How can a small helical protein hold a surface where charged side chains sit among oily ones? Burying nonpolar groups can pay, but stranding a charge costs energy. Here the surface belongs to the transcription elongation factor GreA from the Parcubacteria group.

Target sequence: MTKVYYLTKEGLEKVRQEYDELTLYRKEILEDVPPILEGDSLNPEFSSFQENIELLEKRIEELNYILKNYTIIKRPSKKDQDKVDIGARIVLKNESAKEEEYKIVGTLEADPFAGKISNESPLGISFIGKRVGETVSFNNGKKYKILKVQYEEA

Starting minibinder: NFLEELEEFKEEAAEDLAELLEKGTDELYEKFEKRMKKFQKLLNKYMKKAEKALKKAKGNKKARLRAKAFLLALRFIKRKINKEFLGKVF

Predicted complex (target, then binder):
Amino acid sequence: MTKVYYLTKEGLEKVRQEYDELTLYRKEILEDVPPILEGDSLNPEFSSFQENIELLEKRIEELNYILKNYTIIKRPSKKDQDKVDIGARIVLKNESAKEEEYKIVGTLEADPFAGKISNESPLGISFIGKRVGETVSFNNGKKYKILKVQYEEA
Amino acid sequence: NFLEELEEFKEEAAEDLAELLEKGTDELYEKFEKRMKKFQKLLNKYMKKAEKALKKAKGNKKARLRAKAFLLALRFIKRKINKEFLGKVF
């Protein structure tokens, strides 16, 4: 039932910063009640003021839960650093012989277009446990050869 | 407008994702990636507008809170879309 979130130290700091940002914003809107929110020329109409407050509270609640239920990703022992696990930076060669680089991260920090894939996604799972030199087939379509596995220094 | 583009994207992405998860071909994978990348560019365009409006509103509390609300809403949508679509693959 209780979910634990895996985060880097940087990811935890970003969660804390967002929590502080949103709680400050909440304070400001409550002090100046009620601000008018409109979806005119600069933005699409999203919702009424009440809906925006509900989204804000929900996000603050989520961040508070994360801050109470996280684990910092730890670098594995030296003998295990040739194997892909959460926290690894991997260099791959795709079928076109192009090199691609990904970092295996917890779901909260996933950003596939920035090269960060979740350890829990189908693609991330396909790499977990693989070693340098191994070929990974994903979804019967894409093939990757693992060229390098690295973990950052503490 | 953004809301119309968002709804069109969600319908098309849901179809693409369903096909990708069922059949898993390279063609479907590439199609899904292209659609997600196109939406990310659209979202980034509006987020830049919101950030510019936030800077421009310095010293005007109502304008600042409005611009911030818009930026936060775009962040919420980005997280939701990434979880619903990209997270099912990546």

Every structure and binding change below is a computational prediction, not an observation. Each design edits the baseline, the best binder so far. Edited residues are always the binder's.

## Design 1

Q: Phe2 has no steady target contact, Gly24 grazes target Asn139, and Leu72 packs against target Leu22 and Tyr25. Is the Phe2Tyr, Gly24Tyr, Leu72Tyr variant predicted to retain less affinity than the baseline?

A: Yes, far less. Only Tyr72 makes steady contact, keeping leucine's partners, but the binder shifts and its Leu65 loses a backbone hydrogen bond with target Tyr25. The larger ring may fit poorly.

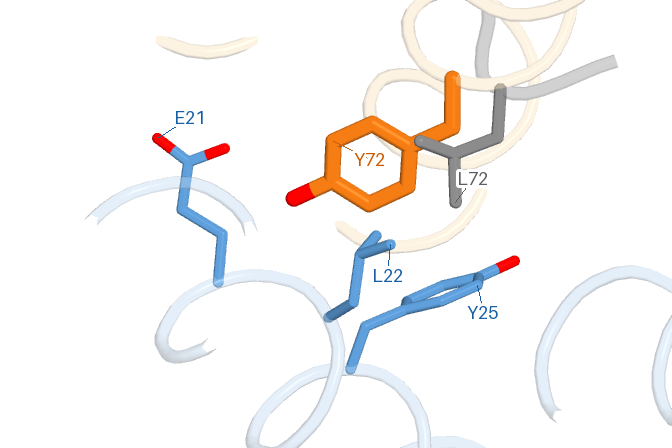
Leu72Tyr beside target Glu21, Leu22 and Tyr25, with the old side chain gray, the new one orange and target residues blue. Dashes in these pictures mark polar contacts in a single prediction; the text counts only contacts that most of the models share.

## Design 2

Q: Ala53 makes no steady contact, and Leu86 rests on target Pro112 and Phe113. Do Ala53Pro and Leu86Ala compromise predicted recognition?

A: No, it is about the same. Pro53 makes no steady contact either, and Ala86 only brushes leucine's partners, suggesting that bulk at 86 is dispensable.

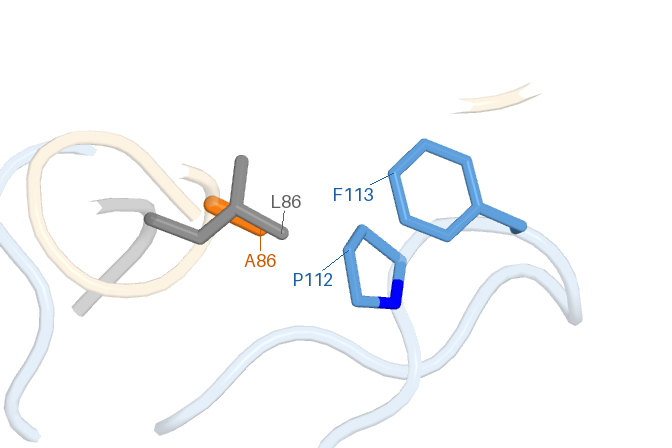
Leu86Ala beside target Pro112 and Phe113.

## Design 3

Q: Lys68 lies against target Tyr25 and forms a salt bridge with target Glu21. Gly87 grazes target Ser121 and Pro122. Do Lys68Leu and Gly87Ala make the binder stick better in the model?

A: No, predicted binding is much worse. Ala87 contacts change little, while Leu68 keeps Tyr25 but cannot pair with Glu21. The missing charge is the likelier cause.

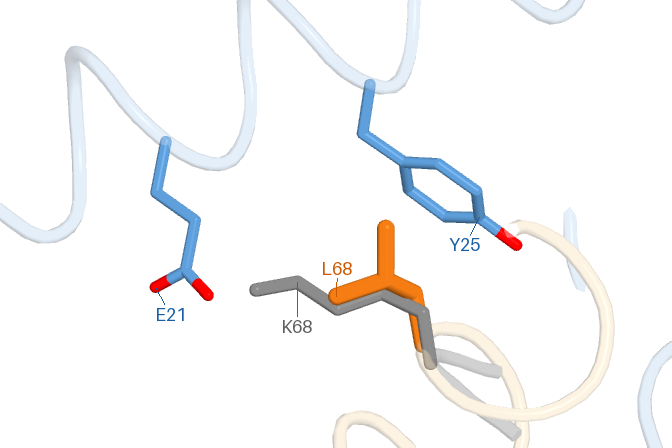
Lys68Leu beside target Glu21 and Tyr25.

## Design 4

Q: Leu65 nestles among target Tyr25, Glu28 and Ile29, and Arg75 pairs with target Glu21. Is the binder improved by Leu65Met and Arg75Phe?

A: It appears not; predicted binding worsens greatly. The binder moves, putting Met65 on target Val33 and Phe75 on target Leu22. Binder residues 64, 68 and 75 all lose salt bridges, which the new nonpolar contacts apparently cannot replace.

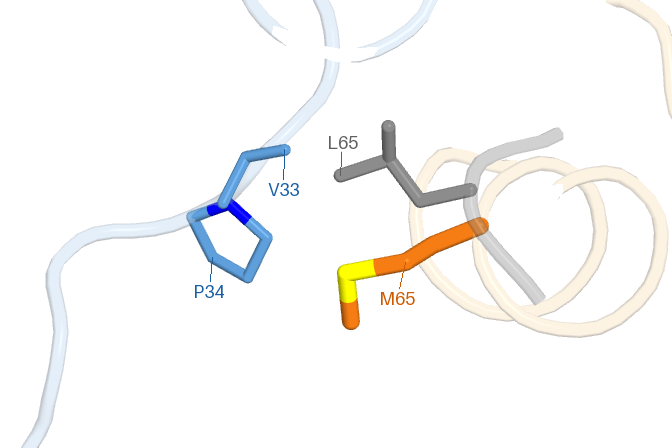
Leu65Met near target Val33 and Pro34, with the old binder laid onto the new pose.

## Design 5

Q: Lys68 contacts target Glu21 and Tyr25. Val89 touches target Phe138 and hydrogen-bonds, backbone to backbone, with target Leu123. Would Lys68Tyr with Val89Ser be a predicted gain or loss?

A: A large loss, with no reliable binding arrangement to inspect. Removing the charge at 68 again is a plausible cause, though serine also offers less nonpolar surface.

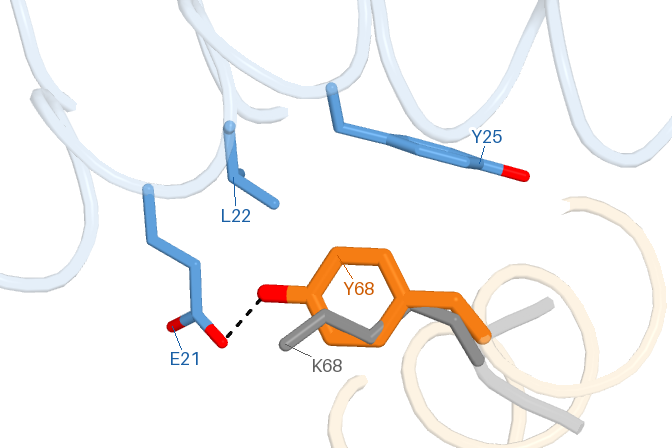
Lys68Tyr with target Glu21, Leu22 and Tyr25.

## Design 6

Q: Arg64 pairs with target Glu28. Phe90 packs against target Pro112 and Leu123 and makes backbone hydrogen bonds with target Ser118 and Ser121. True or false: Arg64Lys and Phe90Asn strengthen predicted binding.

A: False; it gets far weaker, and the model cannot place the binder confidently. Lysine preserves the charge, so suspicion falls more on the lost ring.

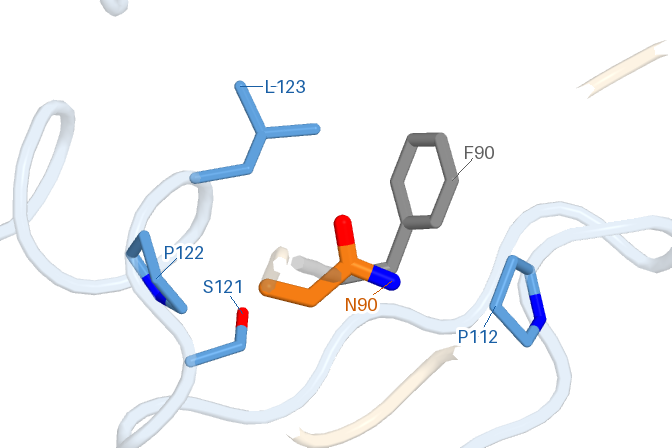
Phe90Asn near target Pro112, Ser121, Pro122 and Leu123, with the variant laid onto the earlier pose.

## Design 7

Q: Ala73 touches target Phe46. Arg79 pairs with target Glu18 but sits against the like-charged target Arg59. Is the Ala73Val, Arg79Val variant expected to retain less affinity?

A: No, it holds more, and becomes the baseline. The binder repositions: Val73 meets target Asn52, Leu55 and Leu56, Val79 barely reaches Arg59, and binder Lys49 gains a salt bridge with target Glu45. Fuller packing and less repulsion may both help.

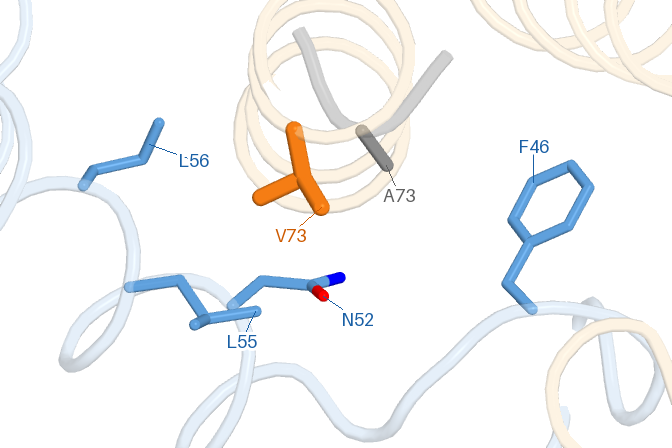
Ala73Val with target Phe46, Asn52, Leu55 and Leu56.

## Design 8

Q: Phe70 now lies on target Phe46 and Ser47, and Phe90 still on target Pro112 and Leu123. Do Phe70Ala and Phe90Ile compromise predicted recognition?

A: Yes, severely, and no trustworthy complex emerges. Both edits remove aromatic rings from the interface, and either could be responsible.

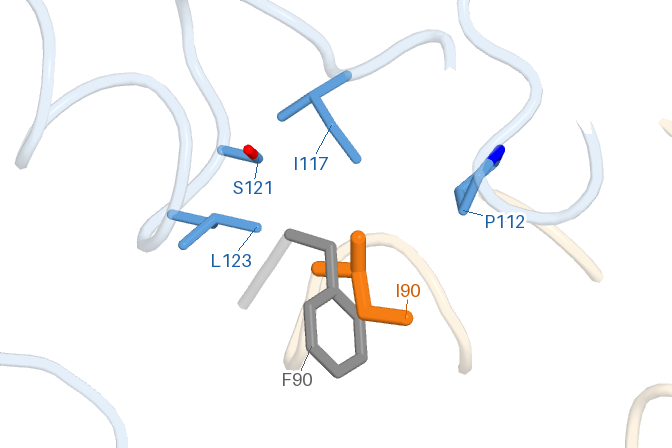
Phe90Ile with target Pro112, Ile117, Ser121 and Leu123.

## Design 9

Q: Arg66 hydrogen-bonds to the backbone of target Pro35 and touches target Phe49. Ala69 sits against target Tyr25 and Phe49. Do Arg66Gln and Ala69Leu tighten the modelled binding?

A: No, they weaken it. Gln66 turns to target Asn43 and Phe46, and Leu69 additionally reaches target Asn52, Ile53 and Leu56. Binder Leu72 loses target Glu21 and Leu56, so the extra bulk may displace a neighbor. Arginine's longer reach may also be missed.

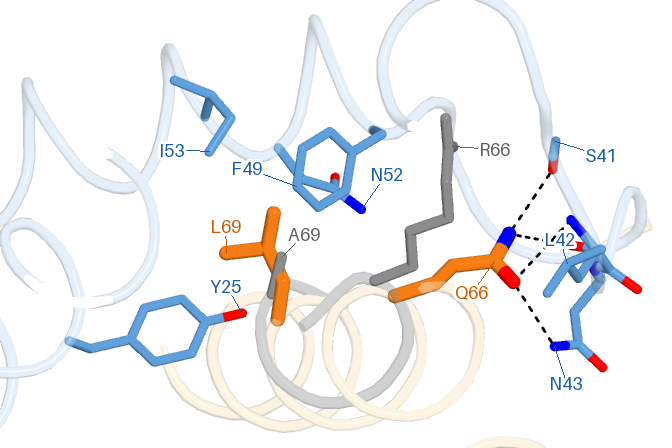
Arg66Gln and Ala69Leu among target Tyr25, Asn43, Phe49, Asn52 and Ile53.

## Design 10

Q: Gly87 skims target Ser121 and Pro122, and Val89 bonds to the backbone of target Leu123. Is the binder improved by Gly87Thr and Val89Met?

A: It appears not; predicted binding hardly changes. Thr87 touches target Ser118, and Met89 keeps the hydrogen bond, which uses only backbone atoms and so can plausibly survive a side-chain swap.

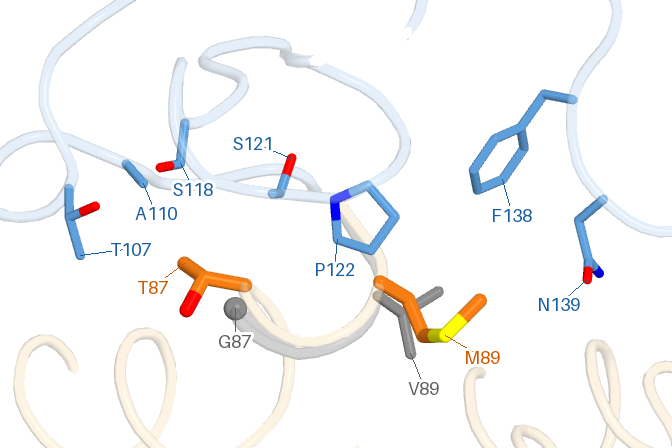
Gly87Thr and Val89Met near target Ser118, Ser121, Pro122 and Phe138.

## Design 11

Q: Lys49 pairs with target Glu45 and touches target Phe46. Leu72 contacts target Glu21, Leu22, Tyr25 and Leu56. Would Lys49Pro with Leu72Ile be a predicted gain or loss?

A: A large loss. Pro49 has no steady partner, and Ile72 keeps only Leu22 and Tyr25. Proline removes a salt bridge and may distort its helix, while isoleucine's branching may suit this spot less well.

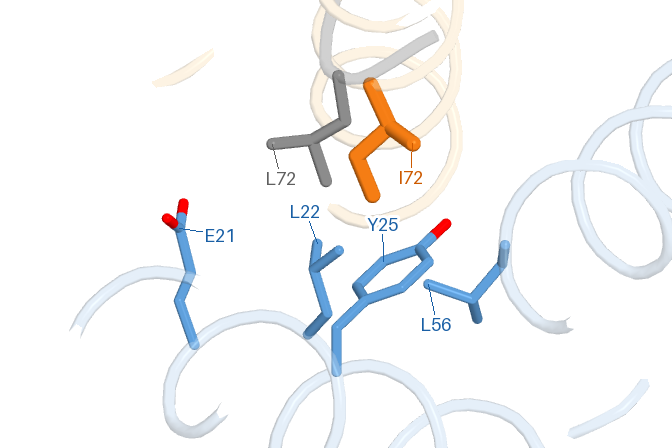
Leu72Ile among target Glu21, Leu22, Tyr25 and Leu56.

## Design 12

Q: Arg66 contacts target Pro35 and Phe49, Asn82 grazes target Asp111, and Phe90 covers target Pro112 and Leu123. True or false: Arg66Asn, Asn82Glu and Phe90His strengthen predicted binding.

A: False; it weakens sharply. Asn66 touches target Leu42 and Phe49 but loses the Pro35 bond, and Glu82 has no steady contact. His90 keeps Pro112 but loses Leu123, as does the backbone of binder Val89. A smaller, more polar ring may anchor this end poorly.

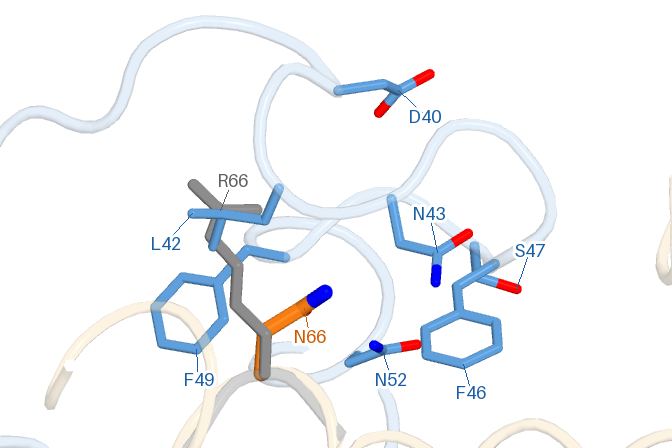
Arg66Asn near target Leu42, Asn43, Phe46 and Phe49.

## Design 13

Q: Ala50 brushes target Phe46, and Arg75 pairs with target Glu21. Is the Ala50Val, Arg75Leu variant predicted to retain less affinity?

A: Yes, far less, and its placement is uncertain. As in design 4, a nonpolar residue at 75 accompanies a steep drop, suggesting that the salt bridge matters.

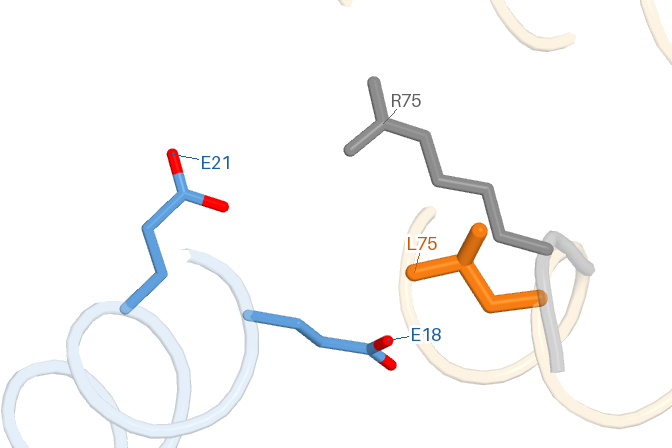
Arg75Leu with target Glu18 and Glu21.

## Design 14

Q: Asp26 pairs with target Lys142, and Leu72 sits among target Glu21, Leu22, Tyr25 and Leu56. Do Asp26Glu and Leu72Glu compromise predicted recognition?

A: Yes, it suffers. Glu26 loses its salt bridge, as does binder Arg75. Glu72 still touches Leu22 and Leu56 but brings negative charge near target Glu18 and Glu21, probably repelling them.

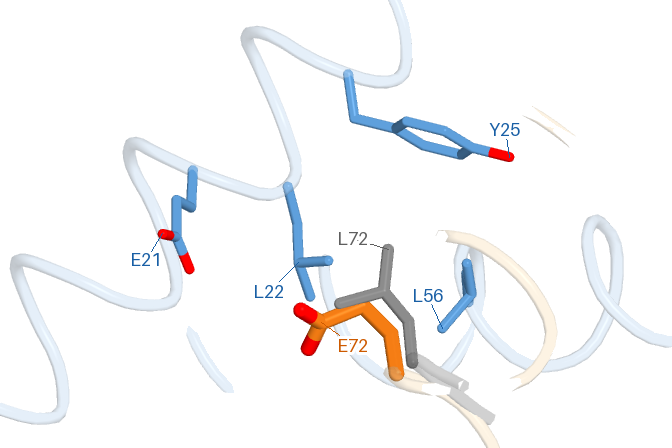
Leu72Glu among target Glu21, Leu22, Tyr25 and Leu56.

## Design 15

Q: Gln40 touches target Phe113, and Lys83 touches target Thr107. Do Gln40Glu and Lys83Glu make the binder stick better in the model?

A: No, predicted binding stays roughly where it was. Glu40 approaches the like-charged target Asp111, and Glu83 grazes target Leu108. A new salt bridge from binder Lys80 to target Glu62 may offset any cost.

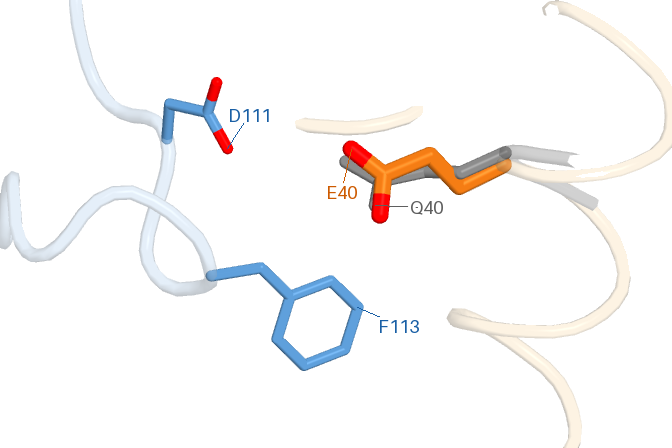
Gln40Glu beside target Asp111 and Phe113.

## Design 16

Q: Asp26 pairs with target Lys142, and Val73 packs against target Asn52, Leu55 and Leu56. Is the binder improved by Asp26Ala and Val73Lys?

A: It appears not; predicted binding worsens. Ala26 barely reaches target Gly141, and Lys73 barely reaches Asn52. The binder shifts, and its Lys49 loses target Glu45. A charged side chain probably suits those leucines poorly.

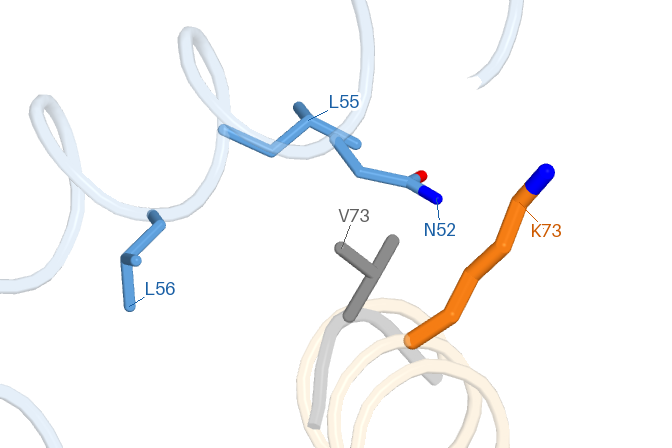
Val73Lys beside target Asn52, Leu55 and Leu56.

## Design 17

Q: Phe76 lies against target Arg59 and Glu62, and Lys83 against target Thr107. Would Phe76Tyr with Lys83Arg be a predicted gain or loss?

A: A gain, and both edits enter the baseline. Tyr76 packs against target Leu55 and Arg59, while Arg83 forms a salt bridge with Glu62. Either could help, though the neutral result of design 15 suggests that positive charge at 83 is not essential.

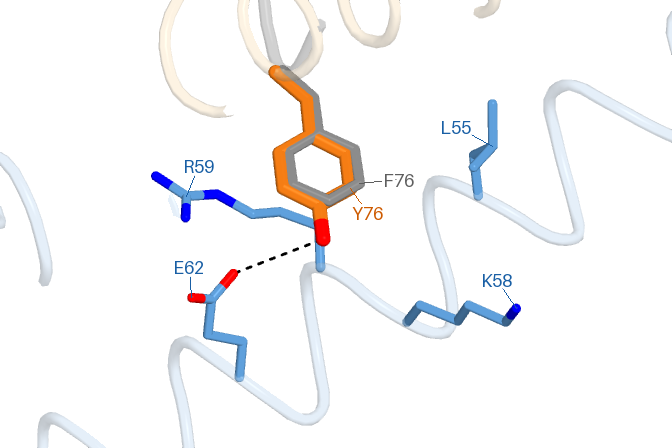
Phe76Tyr near target Leu55, Lys58, Arg59 and Glu62.

## Design 18

Q: Leu3 only brushes target Glu51, Asp26 target Asn140, and Gly87 target Ser121 and Pro122. True or false: Leu3Lys, Asp26Gln and Gly87Gln strengthen predicted binding.

A: True, and all three are kept. Lys3 pairs with Glu51, Gln87 hydrogen-bonds to the backbone of target Thr107 and Ala110, and Gln26 stays peripheral. Binder Arg66 also gains a salt bridge with target Asp40. The added polar pairings probably share the credit.

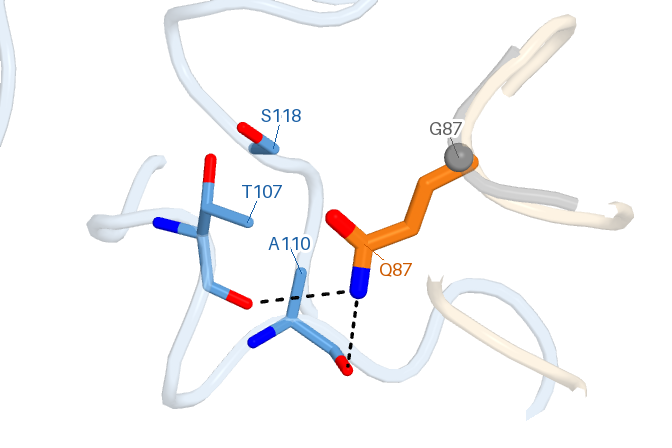
Gly87Gln near target Thr107, Ala110 and Ser118.

## What the target wants

Design 18 is the overall best, with a confidently modelled interface and far better predicted binding than the start. It carries Leu3Lys, Asp26Gln, Ala73Val, Phe76Tyr, Arg79Val, Lys83Arg and Gly87Gln.

Final sequence: NFKEELEEFKEEAAEDLAELLEKGTQELYEKFEKRMKKFQKLLNKYMKKAEKALKKAKGNKKARLRAKAFLLVLRYIKVKINREFLQKVF

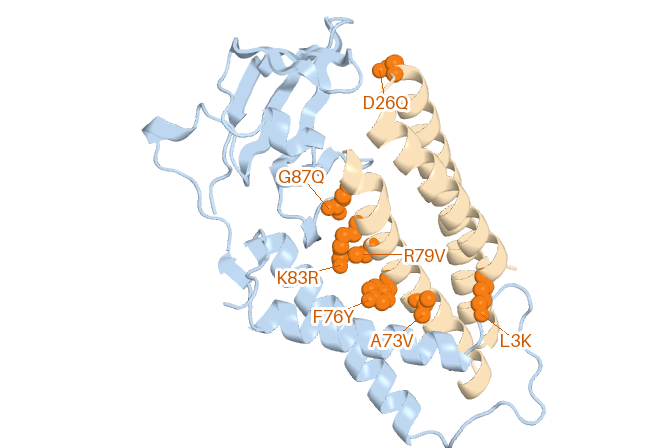
The final complex, with the target pale blue, the binder pale orange and side chains that differ from the start as orange spheres.

Since edits always come in groups, preferences at single positions are inferences. The binder's third helix carries most of the interface. There the predictions favor Arg64, Lys68 and Arg75 facing target Glu28 and Glu21, and a long, basic Arg66. They favor closely fitted nonpolar residues in between: Leu65, a small Ala69, Phe70, Leu72 and Val73, against the surface formed by target Leu22, Tyr25, Phe46, Phe49, Leu55 and Leu56. Just past the helix, they favor Phe90 on target Pro112 and Leu123.

Around this core, the predictions favor Tyr76 and an uncharged residue at 79 near target Arg59, binder Lys3, Lys49 and Arg83 opposite target glutamates, and Gln87 reaching the target backbone. They argue against removing the charge at 68 or 75, adding charge at 72 or 73, putting proline at 49, or replacing Phe90, even when the substitute looks chemically similar.